Mutating a minibinder against ribosomal RNA large subunit methyltransferase H

The surface this binder covers is a stretch of helix and a neighboring strand, with adjoining loop residues, on ribosomal RNA large subunit methyltransferase H from Acidobacteriota. It mixes charged and polar side chains, arginine especially, with nonpolar alanine, methionine and leucine.

The target sequence is: MNGVLVLWTGKRGSAAWEELVGEYRLRVGRHMPAEERRLRPVEGRSGDRSRVLAQEAMRVALHVEPADAVVALDERGIELGSEELARWLGERRLRVVAIVGSDLGLDPDLLRRANLRLALSRLTLPHQLARLILWEQLYRASDLLAGGSYHRGFAEAGKSRGRRPVVPPRPGP

The starting design, a helical minibinder of 82 residues, is: MMKLADLLYENPEAENKFVDFMVDFVANRGKFSKKIVRNLESFVEELREVAKDIPEFKEFLKQMEELLEKGYKFLEGGEAAR

The two are predicted to dock like this:
């Protein structure tokens, strides 16, 4: 893959969420272009659930190019191990667009058209945590594909230093 | 090289009006209604303002204005059918 864009629909997270997500996004950026855009949820008077989902899907569609490989987050999707996800991503020759829906989920038509419907967990995840887990997994995959040791870092760090890395250092702006 | 998505992302009112128009137009299989024409008109008004000094969108604006004219012709045909 030659870049990643994460699109997520929702209210802006607290400063702590933005900082954690920003750190992983910048680490992915060391390997490839890495972008995120927050899309505004539909205001509560715009219609029934089906129309709200279609409106949110239209906002997503504005940012998706025809050649993009689309990953839609869906708790009923397939679960992949970190190495399996990295392999799937590495087989993409073009940009990957990963989509996190609002609390209402994702439009069924968008799910049908996705190249991968991915479940991060069979558990229902809070929105900001799902977003953070996605970015951590994207970093883990990008590092694996580049031949790095992040995926195996705990074992190697334990041997050589007696301490475990817990969070990558924050790069400054 | 500014894309439409970037223009709309920076201009929430234009984005909302575009989305309102497009969702209904696509749901109606690309056929006009009075509501759809009004939504398109509202979007075109906003697009003129937000894109007025951006040459990359001159052709897109022209295309949207041409589409609006087709919408007005639809409304005239409906009024004539009365």
């Amino acid at each position: 893959m030659n870049g990643v864009l994460v699109l997520w629909t929702g209210k802006r997270g607290s400063a702590a969420w933005e900082e954690l997500v920003g750190e992983y996004r910048l680490r992915v950026g060391r390997h490839m272009p890495a972008e995120e855009r927050r899309l505004r949820p539909v205001e509560g008077r715009s219609g029934d659930r089906s129309r709200v989902l279609a409106q949110e899907a239209m906002r997503v569609a504005l940012h998706v190019e025809p050649a993009d490989a689309v990953v839609a987050l869906d708790e009923r999707g397939i679960e992949l191990g970190s190495e399996e996800l990295a392999r799937w991503l590495g087989e993409r020759r073009l940009r990957v667009v990963a989509i996190v829906g609002s609390d209402l989920g994702l439009d069924p038509d968008l799910l049908r058209r996705a190249n991968l419907r991915l479940a991060l967990s069979r558990l229902t995840l809070p929105h900001q945590l799902a977003r953070l887990i996605l970015w951590e997994q994207l970093y883990r995959a990008s590092d694996l594909l580049a031949g790095g040791s992040y995926h195996r870092g705990f074992a190697e760090a334990g041997k050589s230093r007696g301490r475990r890395p817990v969070v990558p250092p924050r790069p400054g702006p | 090289m500014m894309k439409l998505a970037d223009l709309l992302y920076e201009n929430p009112e234009a984005e909302n009006k575009f989305v309102d128009f497009m969702v209904d137009f696509v749901a109606n299989r690309g056929k006009f209604s009075k509501k759809i024409v009004r939504n398109l008109e509202s979007f075109v008004e906003e697009l003129r303002e937000v894109a007025k000094d951006i040459p990359e969108f001159k052709e897109f604006l022209k295309q949207m204005e041409e589409l609006l004219e087709k919408g007005y012709k639809f409304l005239e045909g409906g009024e004539a059918a009365r």

Every structure and effect described here is computed rather than measured. Each variant is built from the best design so far, called the reference, and compared with it. Initially that is the starting design, which meets the target mainly through its first and second helices.

Q: How does predicted affinity change with tyrosine in place of the binder's Asp20?

A: Predicted affinity falls sharply. Asp20, on the second helix, hydrogen bonds to the target's Gln55, whereas the tyrosine variant cannot be placed on the target with confidence. A bulky ring probably cannot stand in for a small, charged hydrogen bond acceptor here. Asp20 stays.

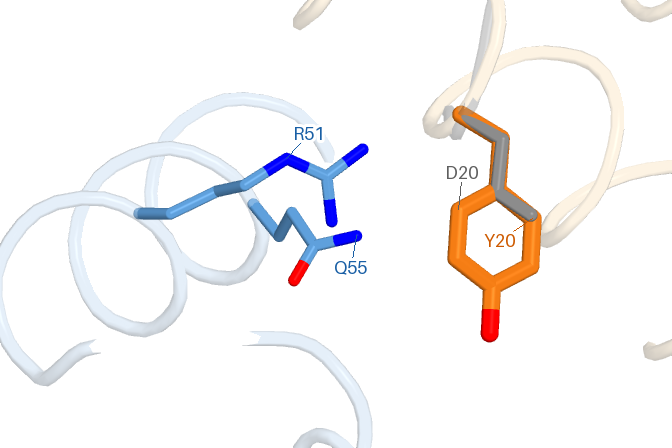
Tyrosine (orange) in place of Asp20 (gray), overlaid on the reference pose, with the target's Arg51 and Gln55 (blue). These views use one predicted model apiece and draw its polar contacts as dashes; some don't hold up in repeat predictions, and the text doesn't count them.

Q: Would serine in place of Phe18 make a stronger or a weaker candidate for binding?

A: Much weaker, it seems from the prediction. Phe18, also on the second helix, rests against the target's Leu62. With serine, no reliable complex emerges, plausibly because a small polar group leaves the leucine uncovered. The mutation is dropped.

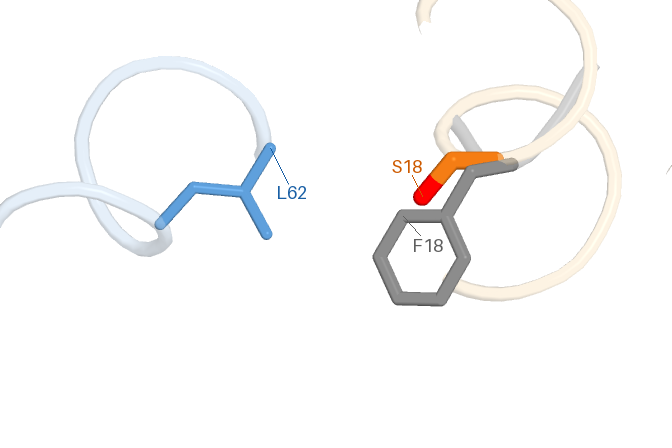
Serine in place of Phe18, overlaid on the reference pose, with the target's Leu62.

Q: Is the variant with glutamine in place of Asp24 a weaker or stronger partner for the target?

A: Far weaker, as modelled. Asp24, farther along the second helix, forms a salt bridge with the target's Arg51, and the variant's position on the target is uncertain. Glutamine can hydrogen bond but is neutral, which suggests that the negative charge matters. The reference stands.

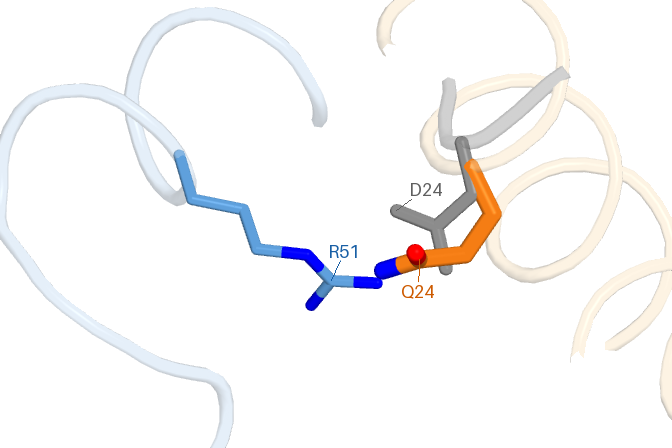
Glutamine in place of Asp24, overlaid on the reference pose, with the target's Arg51.

Q: Does aspartate in place of Glu15 do anything to binding at all?

A: Yes, it greatly weakens predicted binding. Glu15 reaches from the second helix to form a salt bridge with the target's Arg40, while the variant has no dependable binding arrangement. Aspartate keeps the charge but is one carbon shorter, so reach may be the problem. Glu15 is retained.

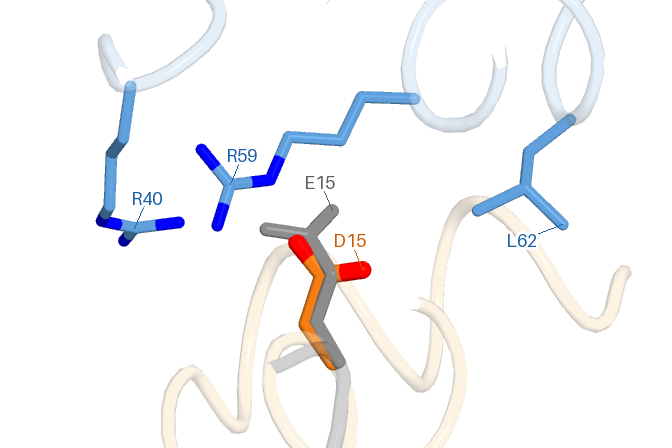
Aspartate in place of Glu15, overlaid on the reference pose, with the target's Arg40, Arg59 and Leu62.

Q: Does the binder gain or lose affinity with aspartate in place of Asn16?

A: It gains a great deal of predicted affinity. Asn16, on the second helix, hydrogen bonds to the target's Arg59, whereas aspartate forms salt bridges with both Arg59 and Arg40. Nearby, the binder's Pro12 trades packing against Arg40 for a backbone hydrogen bond to it. The likely benefit is a negative charge between positive side chains, with almost no change in size. This variant becomes the reference.

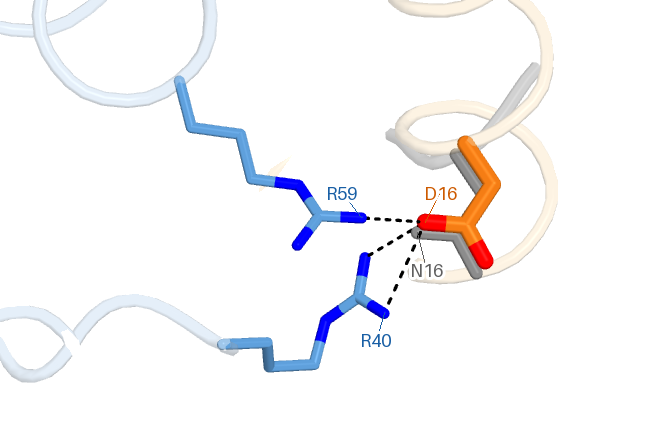
Aspartate in place of Asn16, with the target's Arg40 and Arg59.

Q: Would the variant with arginine in place of Met22 bind less well than the new reference?

A: No, it is predicted to bind better. Met22, on the second helix, lies against the target's Met58, and so does arginine, presumably using the hydrocarbon part of its long side chain. The contacts do not explain the gain. Arg22 joins Asp16 in the reference.

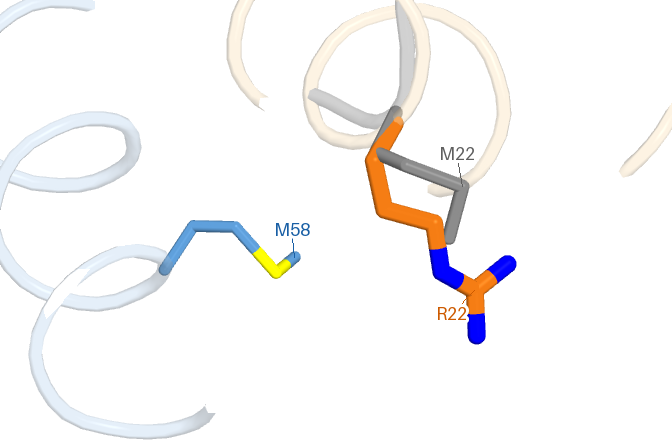
Arginine in place of Met22, with the target's Met58.

Q: What happens to predicted affinity with threonine in place of Val23?

A: Predicted affinity drops steeply. Val23, on the second helix, nestles against the target's Ala54, Gln55 and Met58, but the threonine variant finds no convincing fit. Threonine has nearly the same shape with a hydroxyl replacing a methyl, so the cost probably comes from burying a polar group. Valine stays.

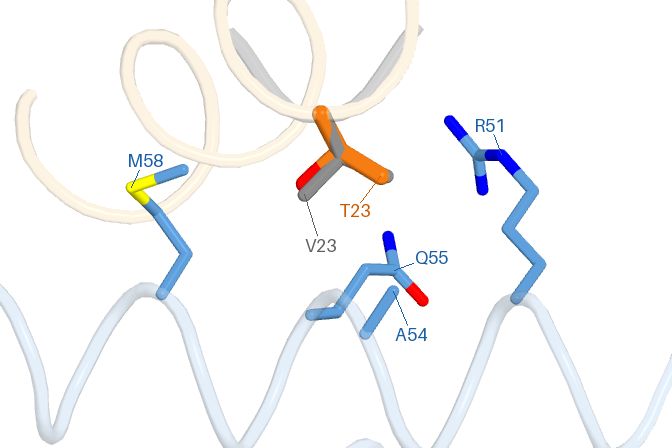
Threonine in place of Val23, overlaid on the reference pose, with the target's Arg51, Ala54, Gln55 and Met58.

Q: Would tyrosine in place of Phe18 give a stronger or a weaker candidate?

A: Neither; it seems about equivalent in the prediction. Both rings sit against the target's Leu62, and the added hydroxyl appears to be tolerated without contributing much. The reference keeps phenylalanine.

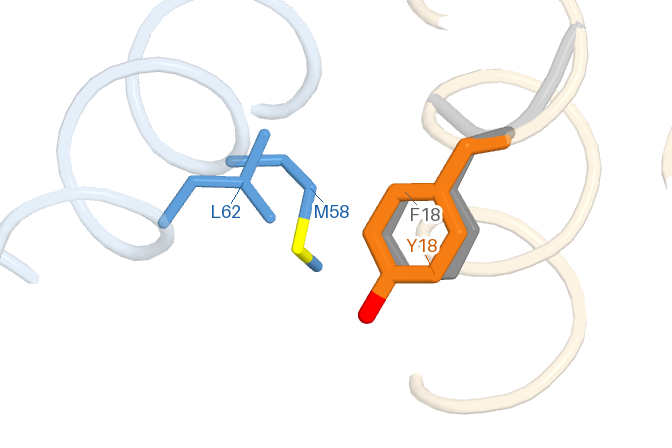
Tyrosine in place of Phe18, with the target's Met58 and Leu62.

Q: Is the binder a weaker or stronger partner with valine in place of Phe18?

A: Weaker, it appears from the modelling. Valine only grazes the target's Leu62, and the binder's Ala5 loses its packing there too. Packing against the target's Arg59 passes from the binder's Glu15 to its Val19, and the binder's Lys35 no longer sits near the target's like-charged Arg51. Taken with serine and tyrosine, this suggests that position 18 needs a ring's reach as well as nonpolar character. Phe18 remains.

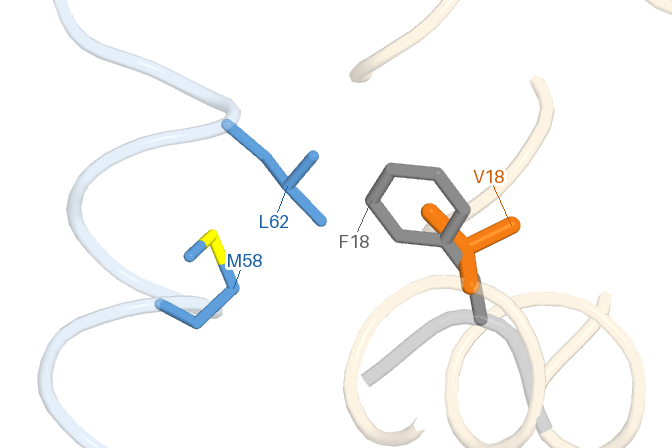
Valine in place of Phe18, with the target's Met58 and Leu62.

Q: Does glutamate in place of Lys73 affect binding at all?

A: Not really, it is predicted to be neutral. Neither side chain makes lasting contact with the target from this spot on the binder's fourth helix, which probably explains why reversing the charge matters so little. The mutation is not kept.

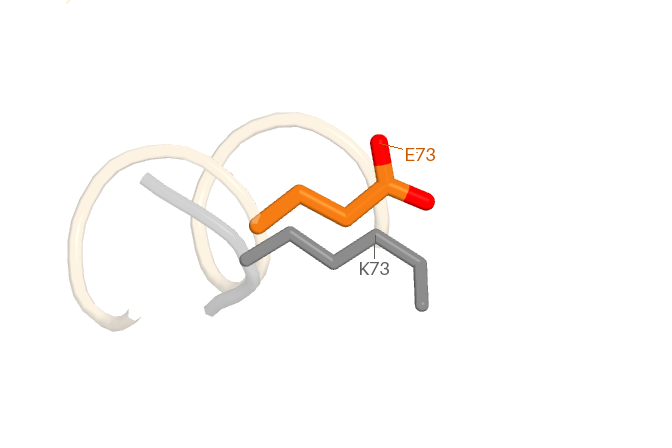
Glutamate in place of Lys73, with no target residue near enough to draw.

Q: With serine in place of Arg22, does the binder gain or lose affinity?

A: It loses a lot of predicted affinity. Serine still touches the target's Met58, as arginine does, but the binder's Tyr9 loses its packing against the target's Leu39. Methionine and arginine both fare better, so a long side chain may cover Met58 more fully, though the contacts offer only a partial explanation. Arg22 stays.

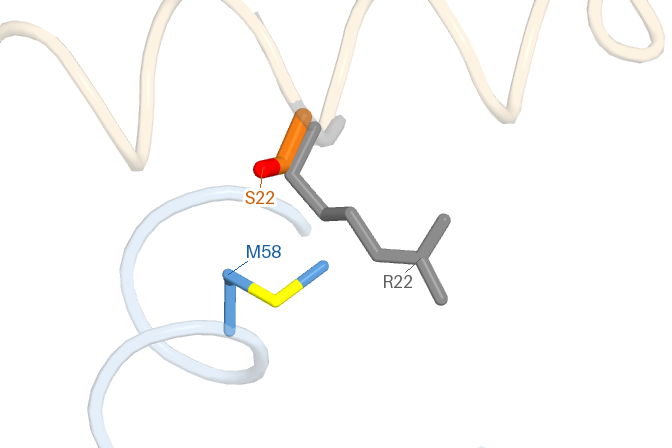
Serine in place of Arg22, with the target's Met58.

Q: Would the variant with glycine in place of Arg29 bind less well than the reference?

A: No, it is expected to bind about as well. Position 29 lies in a binder loop and has no consistent target contact before or after. The loop apparently tolerates glycine's flexibility, and the reference is unchanged.

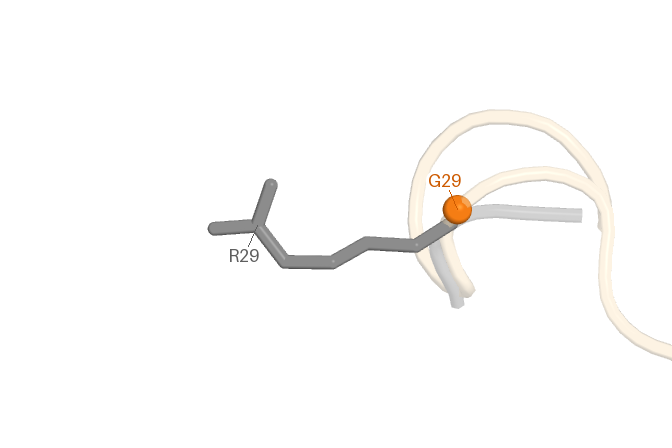
Glycine in place of Arg29, with no target residue near enough to draw.

Q: How does predicted affinity respond to glutamate in place of Lys70?

A: Predicted affinity holds about steady. This is another site on the binder's fourth helix where neither residue engages the target persistently. Extra negative charge seems to offer little without a partner in reach. Lys70 is retained.

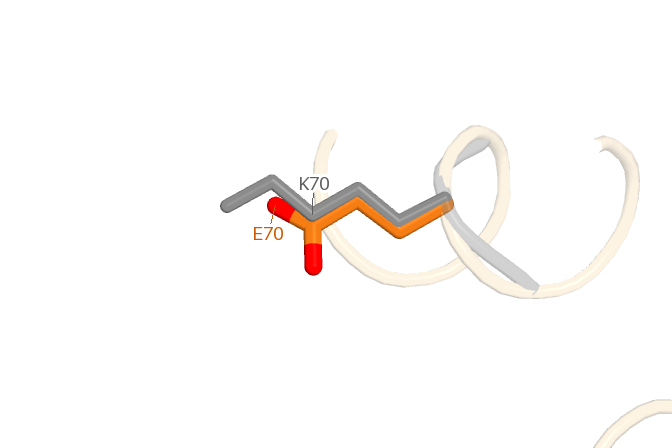
Glutamate in place of Lys70, with no target residue near enough to draw.

Q: Would lysine in place of Tyr9 make the binder a stronger or a weaker candidate?

A: Much weaker, by prediction. Tyr9, on the first helix, lies against the target's Arg37, Leu39 and His63 and hydrogen bonds to the backbone of Arg38. The lysine variant yields no trustworthy complex. Losing the ring and hydroxyl probably removes an anchor, and a positive charge beside Arg37 may add repulsion. Tyrosine stays.

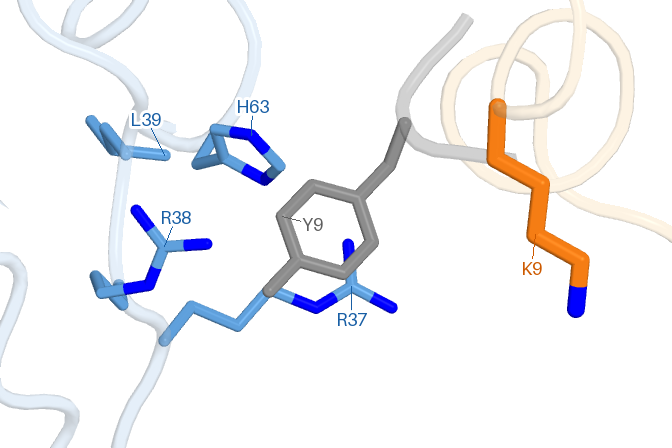
Lysine in place of Tyr9, overlaid on the reference pose, with the target's Arg37, Arg38, Leu39 and His63.

Q: Is the variant with leucine in place of Asp6 a weaker or stronger partner?

A: Far weaker, the computation suggests. Asp6, on the first helix, forms a salt bridge with the target's Arg37. Leucine merely brushes that arginine, and the binder shifts on the target, so the charge pair likely helps hold it in position. The mutation is dropped.

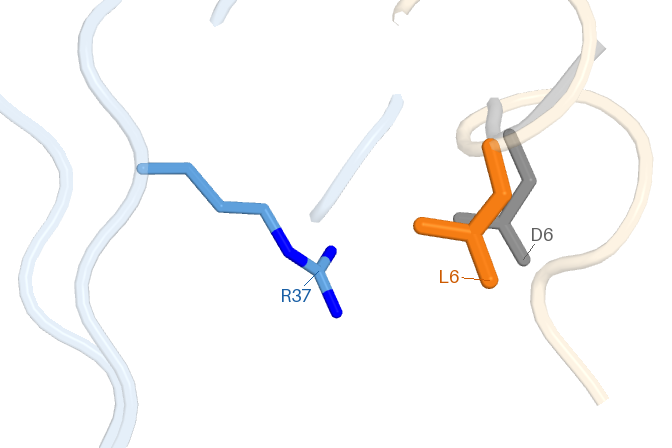
Leucine in place of Asp6, with the target's Arg37.

The best design overall carries aspartate in place of Asn16 and arginine in place of Met22. Its interface is modelled with confidence, and it is predicted to bind far better than the starting design.

Its sequence is: MMKLADLLYENPEAEDKFVDFRVDFVANRGKFSKKIVRNLESFVEELREVAKDIPEFKEFLKQMEELLEKGYKFLEGGEAAR

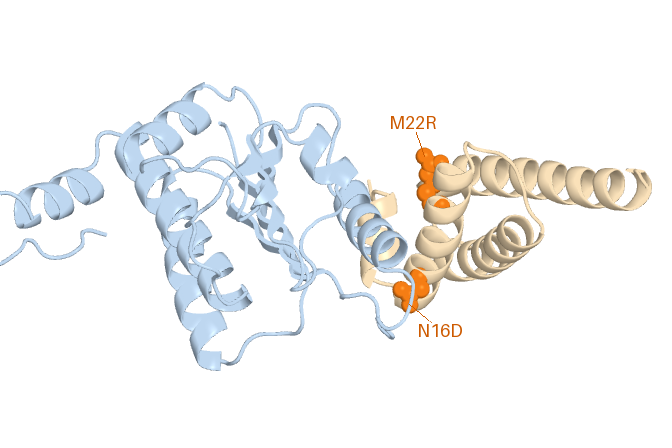
The final complex, with the target pale blue, the binder pale orange, and the binder's Asp16 and Arg22 side chains as orange spheres.

Against this target, the predictions favor acidic side chains placed precisely opposite its arginines. The binder's Asp6 pairs with the target's Arg37, its Glu15 and Asp16 with Arg40 and Arg59, and its Asp20 and Asp24 with Arg51, while Asp20 also hydrogen bonds to Gln55. They also favor close packing: binder Tyr9 against the target's strand and His63, an aromatic ring at position 18 over Leu62, nonpolar valine at 23 against Ala54, Gln55 and Met58, and a long side chain at 22 over Met58, where arginine is the best of those tried.

The predictions argue against replacing the interface acids with neutral residues, shortening the side chains at binder positions 15, 18 or 22, introducing a hydroxyl at 23, or trading the ring at 9 for a positive charge. Negative charge added away from the interface brings no predicted gain; it appears to pay where a target arginine is within reach.